Designing a minibinder against a bacterial DUF596 protein

The site on this bacterial DUF596 domain-containing protein poses a mixed chemical problem. It consists mostly of loops, where exposed backbone and charged groups lie among aromatic and other nonpolar side chains. A binder has to cover the greasy parts while replacing the hydrogen bonds that polar groups lose when water is displaced.

Target sequence: MSEFQRLFAGRLWSVMSWEQLDAFWKRIGGEGWYVYAVGESVPAAPVTPEALAAFIEKIDALLRREHHHDYCGIVYADDLETPTFVKIFDPNNLGVSCGFSDNPPLPGWILSRVPPEDLKPAAPLPEGRRRWWRALFG

The starting binder, a helical protein of 84 residues: MIEELKEILKKLEEKGGVDIEEEIEEVIEAVEKRKKDAIIEAMQKISNKSHEAYSKTGQTDKANYILNGALKMVFKNIKKKEEQ

Here is the predicted structure of the unmutated complex.
């Protein structure tokens, strides 16, 4: 089992509040981060620090705009202080309101210190998500 | 709403084999007082324990799914009452 698979299935901590998310983003920066939109091509190399910062700015705005709640709860990390693996869930793909499924939704995006692997989502991405992503990465 | 929340969180406890009985009581009290920050704090404790347990079988995303449902139900109810 690859290191990516271990991190993906492993213990994660929730960023529950928007204030915690503000602080959390400051711990992600510099070289060596892969940015993976689940359903797009798997990144072959880490992004530049500038591209990472741009992604964080845009994803933060997207989450706050589309997850219209007084709580976050859609960002998870392996370590909240020194993160190396982050799942970001799409507010528009959180599943049904009852909360019980054998097949919970995949994250929309992953930030990772280790090379990601294709998660093979069952359905194509909505066009709006593809356009959003391509506006950032081309 | 309180009874539905208890049911959701007790199912989370059962399916995960996690002991969160004290934390469930804490979140119920916070919801009854409509204290948003206390609700988030209590749900954070539940999340931490649940993810620890569910990760043992690679099911952390199932815990997230259940917790999101509970949070949505609680905060939707508080917003509705604030508008009345």
């Amino acid at each position: 089992m690859s290191e990516f698979q271990r991190l993906f299935a492993g213990r994660l901590w929730s960023v529950m509040s928007w204030e915690q998310l503000d602080a959390f983003w400051k711990r992600i920066g510099g070289e060596g981060w892969y940015v993976y939109a689940v359903g797009e091509s798997v990144p072959a190399a880490p992004v530049t620090p500038e591209a990472l910062a741009a992604f964080i700015e845009k994803i933060d705005a997207l989450l706050r705009r589309e997850h219209h709640h007084d709580y976050c709860g859609i960002v998870y990390a392996d370590d909240l202080e020194t993160p190396t693996f982050v799942k970001i869930f799409d507010p528009n793909n959180l599943g049904v309101s009852c909360g019980f499924s054998d097949n919970p939704p995949l994250p929309g995006w992953i930030l990772s210190r280790v090379p990601p692997e294709d998660l093979k989502p069952a359905a194509p991405l909505p066009e709006g998500r593809r356009r959003w992503w391509r506006a950032l990465f081309g | 709403m309180i009874e539905e929340l208890k049911e959701i969180l007790k199912k989370l406890e059962e399916k995960g084999g996690v002991d969160i009985e004290e934390e469930i009581e804490e979140v119920i009290e916070a919801v009854e007082k409509r204290k948003k920050d206390a609700i988030i704090e209590a749900m954070q404790k539940i999340s931490n324990k649940s993810h620890e347990a569910y990760s043992k079988t690679g099911q952390t995303d199932k815990a997230n799914y259940i917790l999101n449902g509970a949070l949505k139900m609680v905060f939707k109810n508080i917003k509705k009452k604030e508008e009345q």

Every structure here is computed, and every effect on binding is judged from the modelled interface rather than measured. Each step mutates the working design, meaning the best so far, and is compared with it.

Step 1 changes lysine 15 to alanine in helix 1, with asparagine 48 to arginine and glutamate 52 to lysine in helix 3. On this prediction, the mutations would make binding far weaker. Ala15 lets go of target Phe100, while Arg48 still rests on target Trp13. Lys52 replaces a salt bridge to target Arg11 with a pairing of like charges, a plausible contributor to the loss.

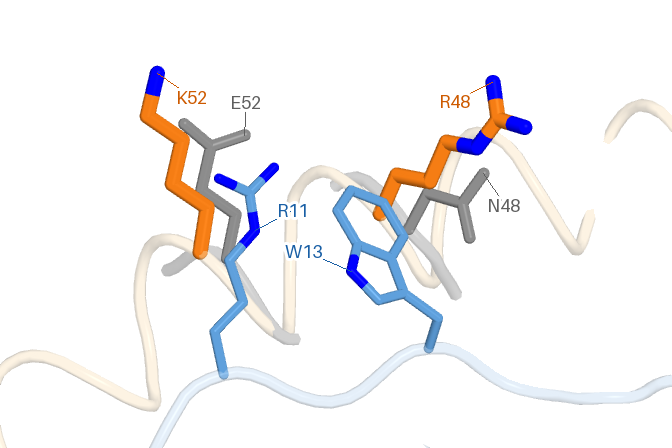
Asparagine 48 to arginine and glutamate 52 to lysine beside target Arg11 and Trp13, with old side chains gray, new ones orange and target residues blue. The close-ups each come from a single predicted structure, whose polar contacts are dashed; the text follows the consensus of the predictions, so the two can differ.

Step 2 changes tyrosine 65 to phenylalanine and leucine 71 to tryptophan, both in helix 4. This variant's predicted affinity probably sinks below that of the working design. Phe65 keeps most of tyrosine's packing but loses target Phe100 and a hydrogen bond to the target's Val96 backbone. Trp71 retains target Met16 and Tyr71 and reaches Gly73. Binder Asn64 and Lys72 also lose hydrogen bonds, suggesting that the helix sits differently.

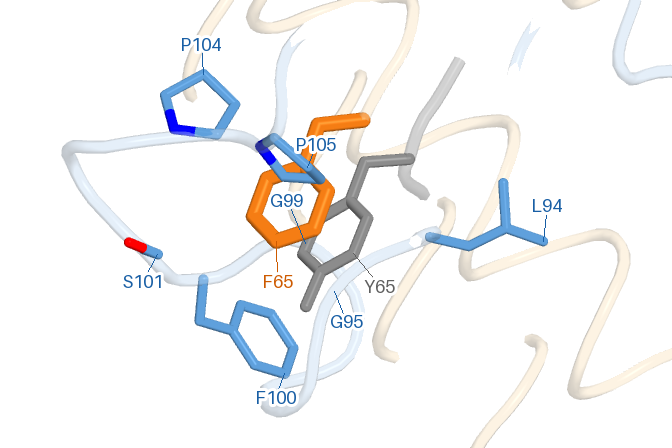
Tyrosine 65 to phenylalanine among target Leu94, Gly99, Phe100 and Pro104.

Step 3 changes asparagine 48 to arginine and histidine 51 to lysine in helix 3, plus lysine 72 to glutamine in helix 4. This binder is predicted to engage the target far less tightly, and it cannot be placed reliably. His51 had touched target Tyr76 and bonded to the target's Leu12 backbone. Two added positive charges near target Arg11 may be unfavorable.

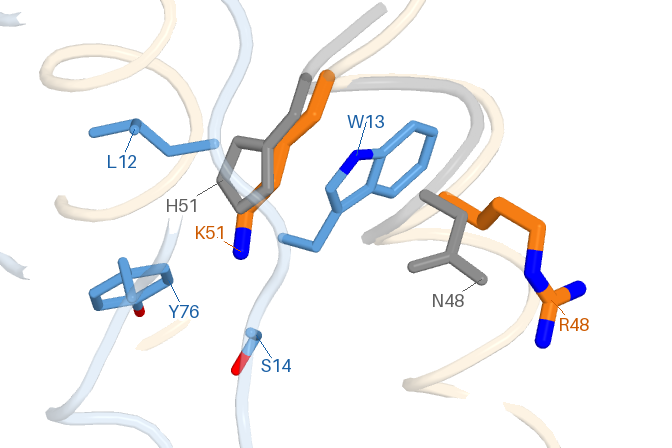
Histidine 51 to lysine and asparagine 48 to arginine near target Leu12, Trp13 and Tyr76.

Step 4 changes isoleucine 8 to alanine in helix 1, lysine 36 to glutamate in helix 3 and leucine 71 to proline. As modelled, these would make binding much weaker, leaving no dependable bound structure. Ile8 only grazed target Phe100, but Lys36 had formed a salt bridge with target Asp70, and Leu71 had covered target Met16 and Tyr71. Charge reversal and a helix-breaking proline are both plausible causes.

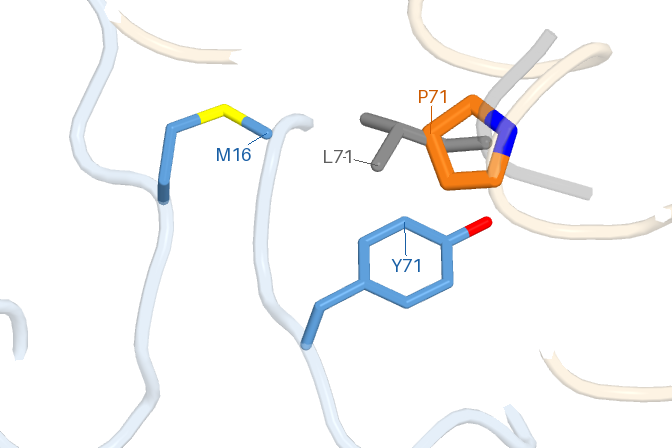
Leucine 71 to proline beside target Met16 and Tyr71.

Step 5 changes threonine 60 to tyrosine, aspartate 61 to glycine and leucine 71 to lysine, all in helix 4. The variant's computed affinity probably falls far below the working design's, and its placement is uncertain. Thr60 had bonded to the target's Gly10 backbone, where tyrosine may be too bulky. Glycine cannot keep aspartate's salt bridge to target Lys87, and lysine brings charge to a position that packed against target Met16.

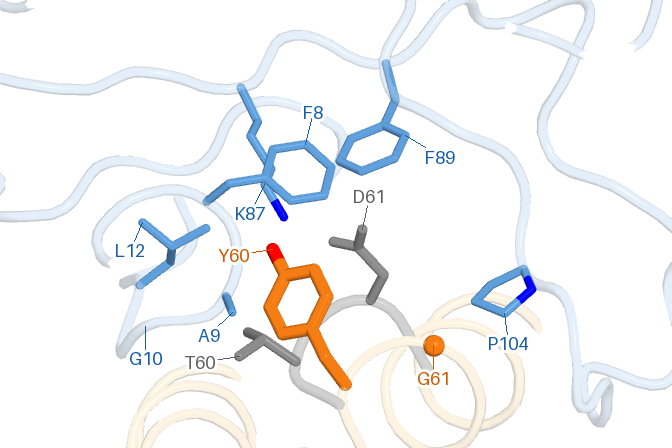
Threonine 60 to tyrosine and aspartate 61 to glycine, laid onto the earlier design's pose, near target Gly10, Leu12 and Lys87.

Step 6 combines asparagine 48 to arginine, histidine 51 to lysine and tyrosine 65 to phenylalanine. The binder bearing them is expected to hold the target far less tightly. With no trustworthy pose, its new contacts cannot be read. It shares step 3's two positive substitutions at positions facing target Leu12 and Trp13, which casts suspicion on that pair without isolating it.

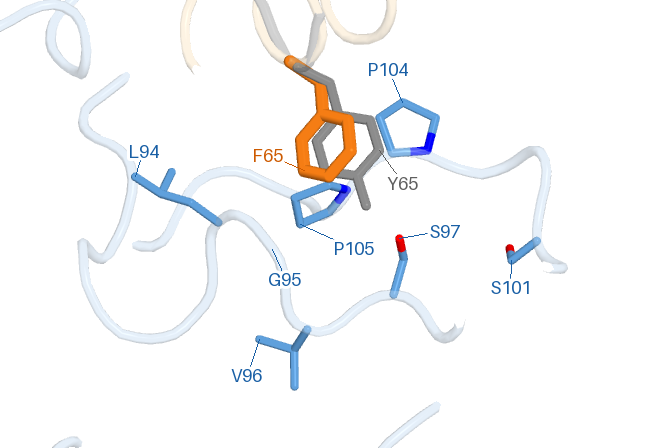
Tyrosine 65 to phenylalanine near target Leu94, Val96 and Pro104.

Step 7 changes asparagine 68 to serine, lysine 72 to leucine and phenylalanine 75 to valine along helix 4. On this prediction, binding would be far weaker, with no clear bound arrangement. Asn68 had touched the target only lightly, Lys72 had bonded through its backbone to target Tyr71, and Phe75 had lain against target Asp70 and Tyr71. Valine may be too small to replace that ring.

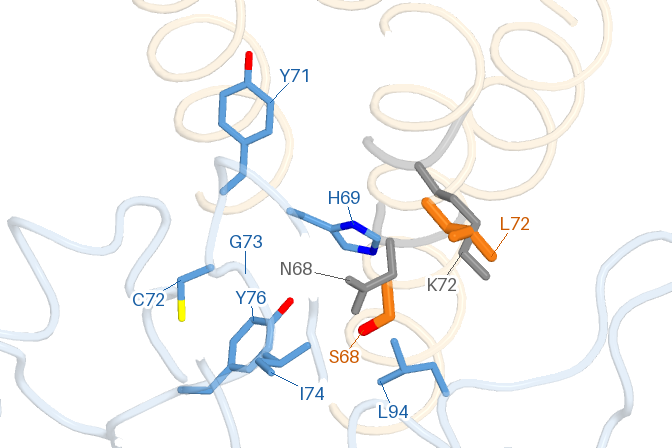
Asparagine 68 to serine and lysine 72 to leucine near target Tyr71, Gly73 and Tyr76.

Step 8 changes tyrosine 65 to serine and asparagine 68 to glutamate. The variant's predicted affinity probably rises above that of the starting binder, which it replaces as the working design. Ser65 gives up extensive packing and merely brushes target Leu94, Pro104 and Pro105. The longer Glu68 hydrogen-bonds to target Tyr71 and packs against it and Leu94, while binder Met43 gains target Met16. These gains may offset the lost ring, or the ring may have contributed less than its contacts suggested.

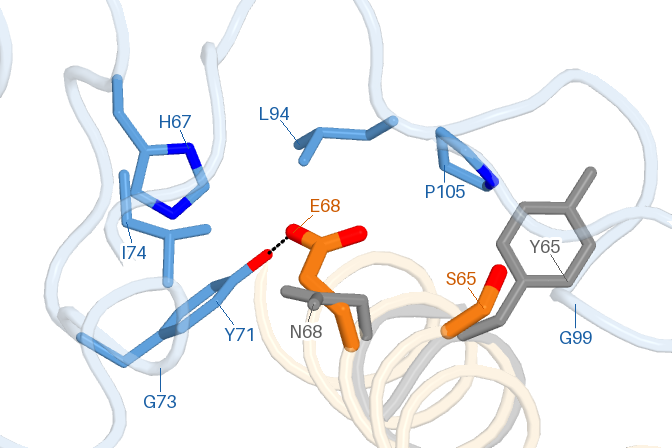
Tyrosine 65 to serine and asparagine 68 to glutamate near target Tyr71, Leu94 and Pro105.

Step 9 changes glutamate 4 to lysine and lysine 15 to glutamate in helix 1, with histidine 51 to glutamate. This binder is predicted to engage the target more tightly, and all three mutations are carried forward. Position 4 has no lasting contact, and position 15 skims target Phe100 before and after. Glu51 gives up packing on target Tyr76 but gains a hydrogen bond to the target's Leu12 backbone. An acid may also suit nearby target Arg11. The predicted gain comes despite binder Thr60 losing its contacts.

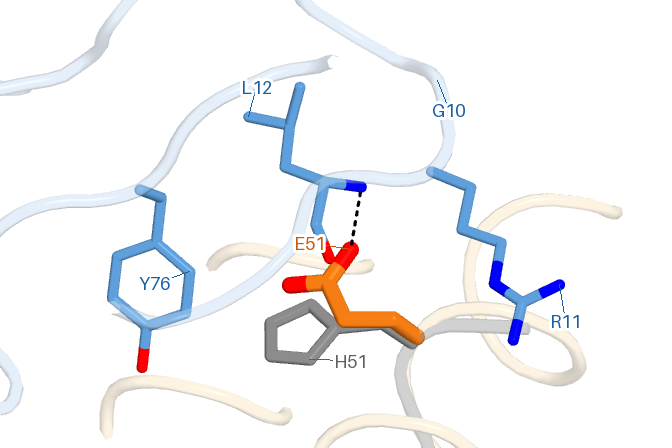
Histidine 51 to glutamate beside target Arg11, Leu12 and Tyr76.

Step 10 changes tyrosine 54 to phenylalanine in helix 3 and glutamate 68 to asparagine. By this computation, the pair would make binding much weaker. Neither ring at position 54 makes steady contact. Asn68 exchanges glutamate's hold on target Tyr71 and Leu94 for a hydrogen bond to the target's Gly73 backbone, and binder Met43 and Asn48 lose contacts with target Met16 and Arg11, respectively. The contacts do not settle which mutation is responsible.

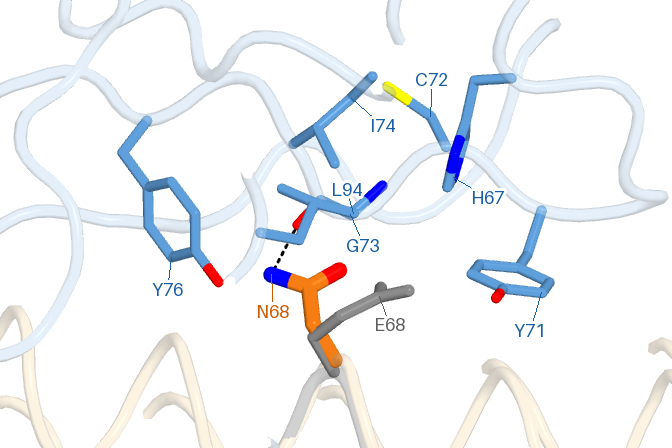
Glutamate 68 to asparagine among target Tyr71, Gly73 and Leu94.

Step 11 changes asparagine 64 to valine, isoleucine 66 to valine and glutamate 68 to asparagine in helix 4. The variant's modelled affinity probably climbs above the working design's, so it takes over. Val64 keeps target Tyr76 and adds Phe89, while Val66 stays against target Gly99 and Phe100. Asn68 again trades its contacts for the target's Gly73 backbone. Binder Ser47 gains a hydrogen bond to target Ser14, and binder Ser65 to the target's Leu94 backbone. Since Asn68 also appeared in step 10, its value seems to depend on the accompanying mutations. A nonpolar valine against two aromatic rings is a plausible source of the gain.

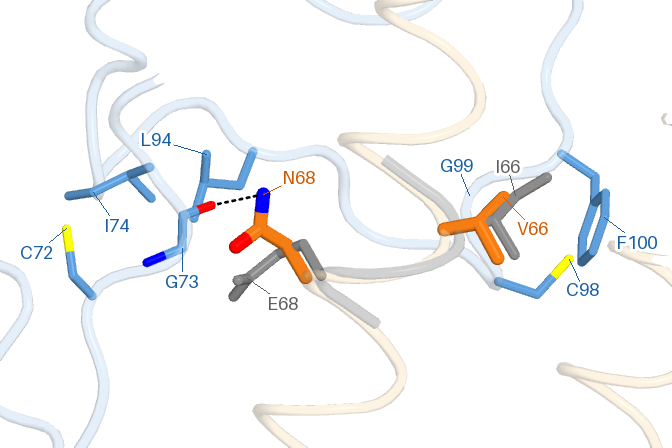
Glutamate 68 to asparagine and isoleucine 66 to valine near target Gly73, Leu94, Gly99 and Phe100.

Step 12 changes glutamate 52 to lysine and phenylalanine 75 to tyrosine. The resulting binder is predicted to grip far less tightly and finds no reliable pose. As in step 1, lysine removes the acidic partner of target Arg11. That repetition points toward the charge reversal, although the added hydroxyl at a position facing target Asp70 and Tyr71 could also matter.

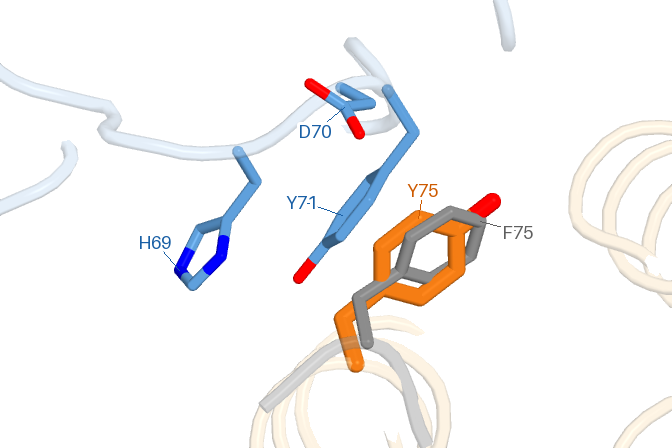
Phenylalanine 75 to tyrosine beside target His69, Asp70 and Tyr71.

Step 13 changes isoleucine 40 to valine in helix 3 and valine 66 to leucine. On this prediction, they would weaken binding greatly. The shorter Val40 keeps target Met16 but no longer reaches Ser17 or Tyr71. Leu66 keeps target Phe100 but loses Gly99. Both mutations preserve nonpolar character, so shape probably matters at one or both positions.

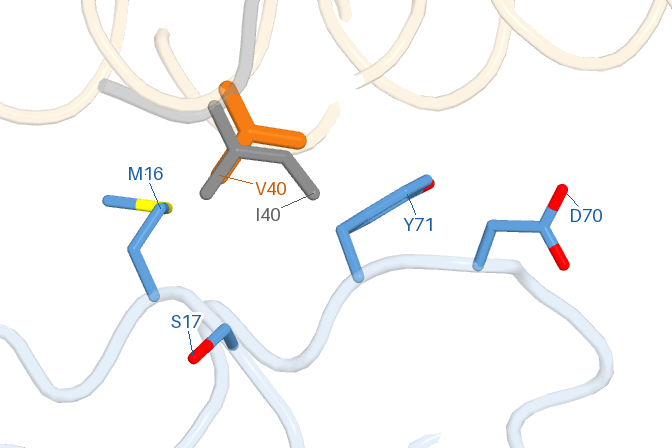
Isoleucine 40 to valine near target Met16, Ser17 and Tyr71.

Step 14 changes aspartate 61 to serine and valine 66 to isoleucine. This variant's predicted affinity probably drops far below the working design's. Ser61 gains a hydrogen bond to the target's Pro105 backbone but forfeits the salt bridge with target Lys87, and Ile66 loses target Gly99. Earlier working designs carried Ile66, which makes the lost charge pair the likelier cause.

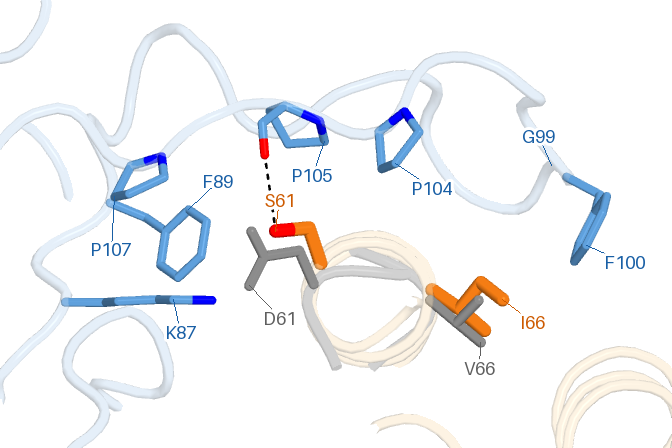
Aspartate 61 to serine and valine 66 to isoleucine near target Lys87, Phe100 and Pro105.

Step 15 changes serine 47 to proline in helix 3, with lysine 62 to arginine and phenylalanine 75 to serine in helix 4. This binder is expected to engage much less tightly, and its position on the target is unresolved. Proline removes the hydroxyl that bonded to target Ser14 and may distort the helix, while Ser75 has no ring to offer target Tyr71. Arginine preserves the charge with which Lys62 paired with target Asp102, but its own effect is unknown.

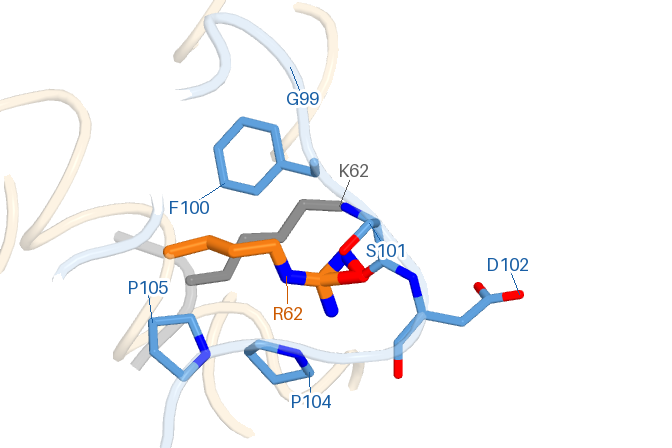
Lysine 62 to arginine near target Phe100, Asp102 and Pro104.

Step 16 changes glutamate 15 to lysine, glutamate 51 to glutamine and leucine 71 to methionine. As predicted here, these would leave binding about the same, so the working design stays. Lys15 still touches target Phe100, and Met71 covers target Met16 and Tyr71 as leucine did. Gln51 adds contact with target Arg11 and a bond to the target's Leu12 backbone, perhaps balancing hydrogen bonds lost by binder Ser47 and Asn48.

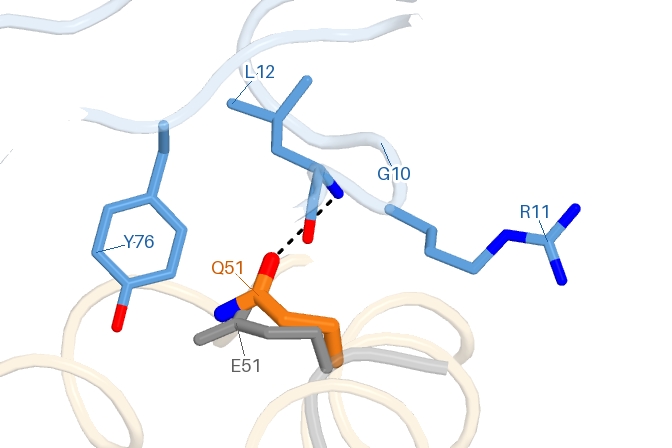
Glutamate 51 to glutamine beside target Arg11, Leu12 and Tyr76.

The best design overall comes from step 11 and is predicted to bind far better than the start, with a confidently modelled interface. It carries Lys4, Glu15, Glu51, Val64, Ser65 and Val66, with position 68 back at its original asparagine.

Final sequence: MIEKLKEILKKLEEEGGVDIEEEIEEVIEAVEKRKKDAIIEAMQKISNKSEEAYSKTGQTDKAVSVLNGALKMVFKNIKKKEEQ

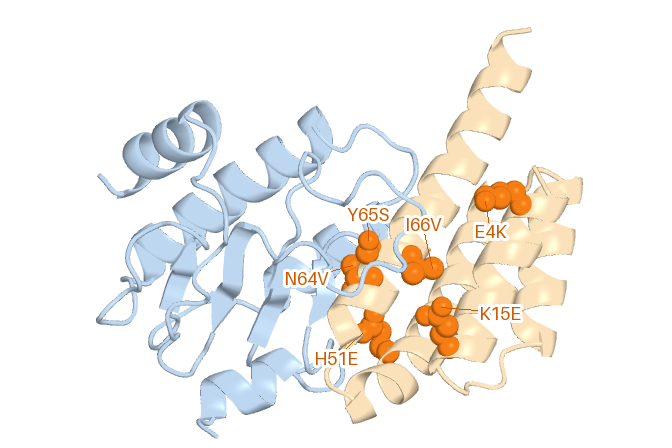
The final complex, with the target pale blue, the binder pale orange and side chains that differ from the start as orange spheres.

The predictions favor an interface carried by helices 3 and 4, with helix 1 resting on target Phe100. They favor complementary charges: binder Glu52 for target Arg11, binder Asp61 for target Lys87, and binder Lys36 and Lys62 for target Asp70 and Asp102. They also favor closely fitted nonpolar side chains, with binder Ile40, Leu71 or Met71, and Phe75 around target Tyr71, binder Val64 against target Tyr76 and Phe89, and binder Val66 against target Gly99 and Phe100. The binder's small polar Ser47, Ser65 and Asn68, along with Gln44, supply hydrogen bonds to the target's loops, and position 51 accepts glutamate or glutamine.

The predictions disfavor added positive charge around target Arg11, broken salt bridges, prolines within the binding helices, and smaller side chains at binder positions 40 and 75. Because every step combines mutations, each of these preferences remains an inference.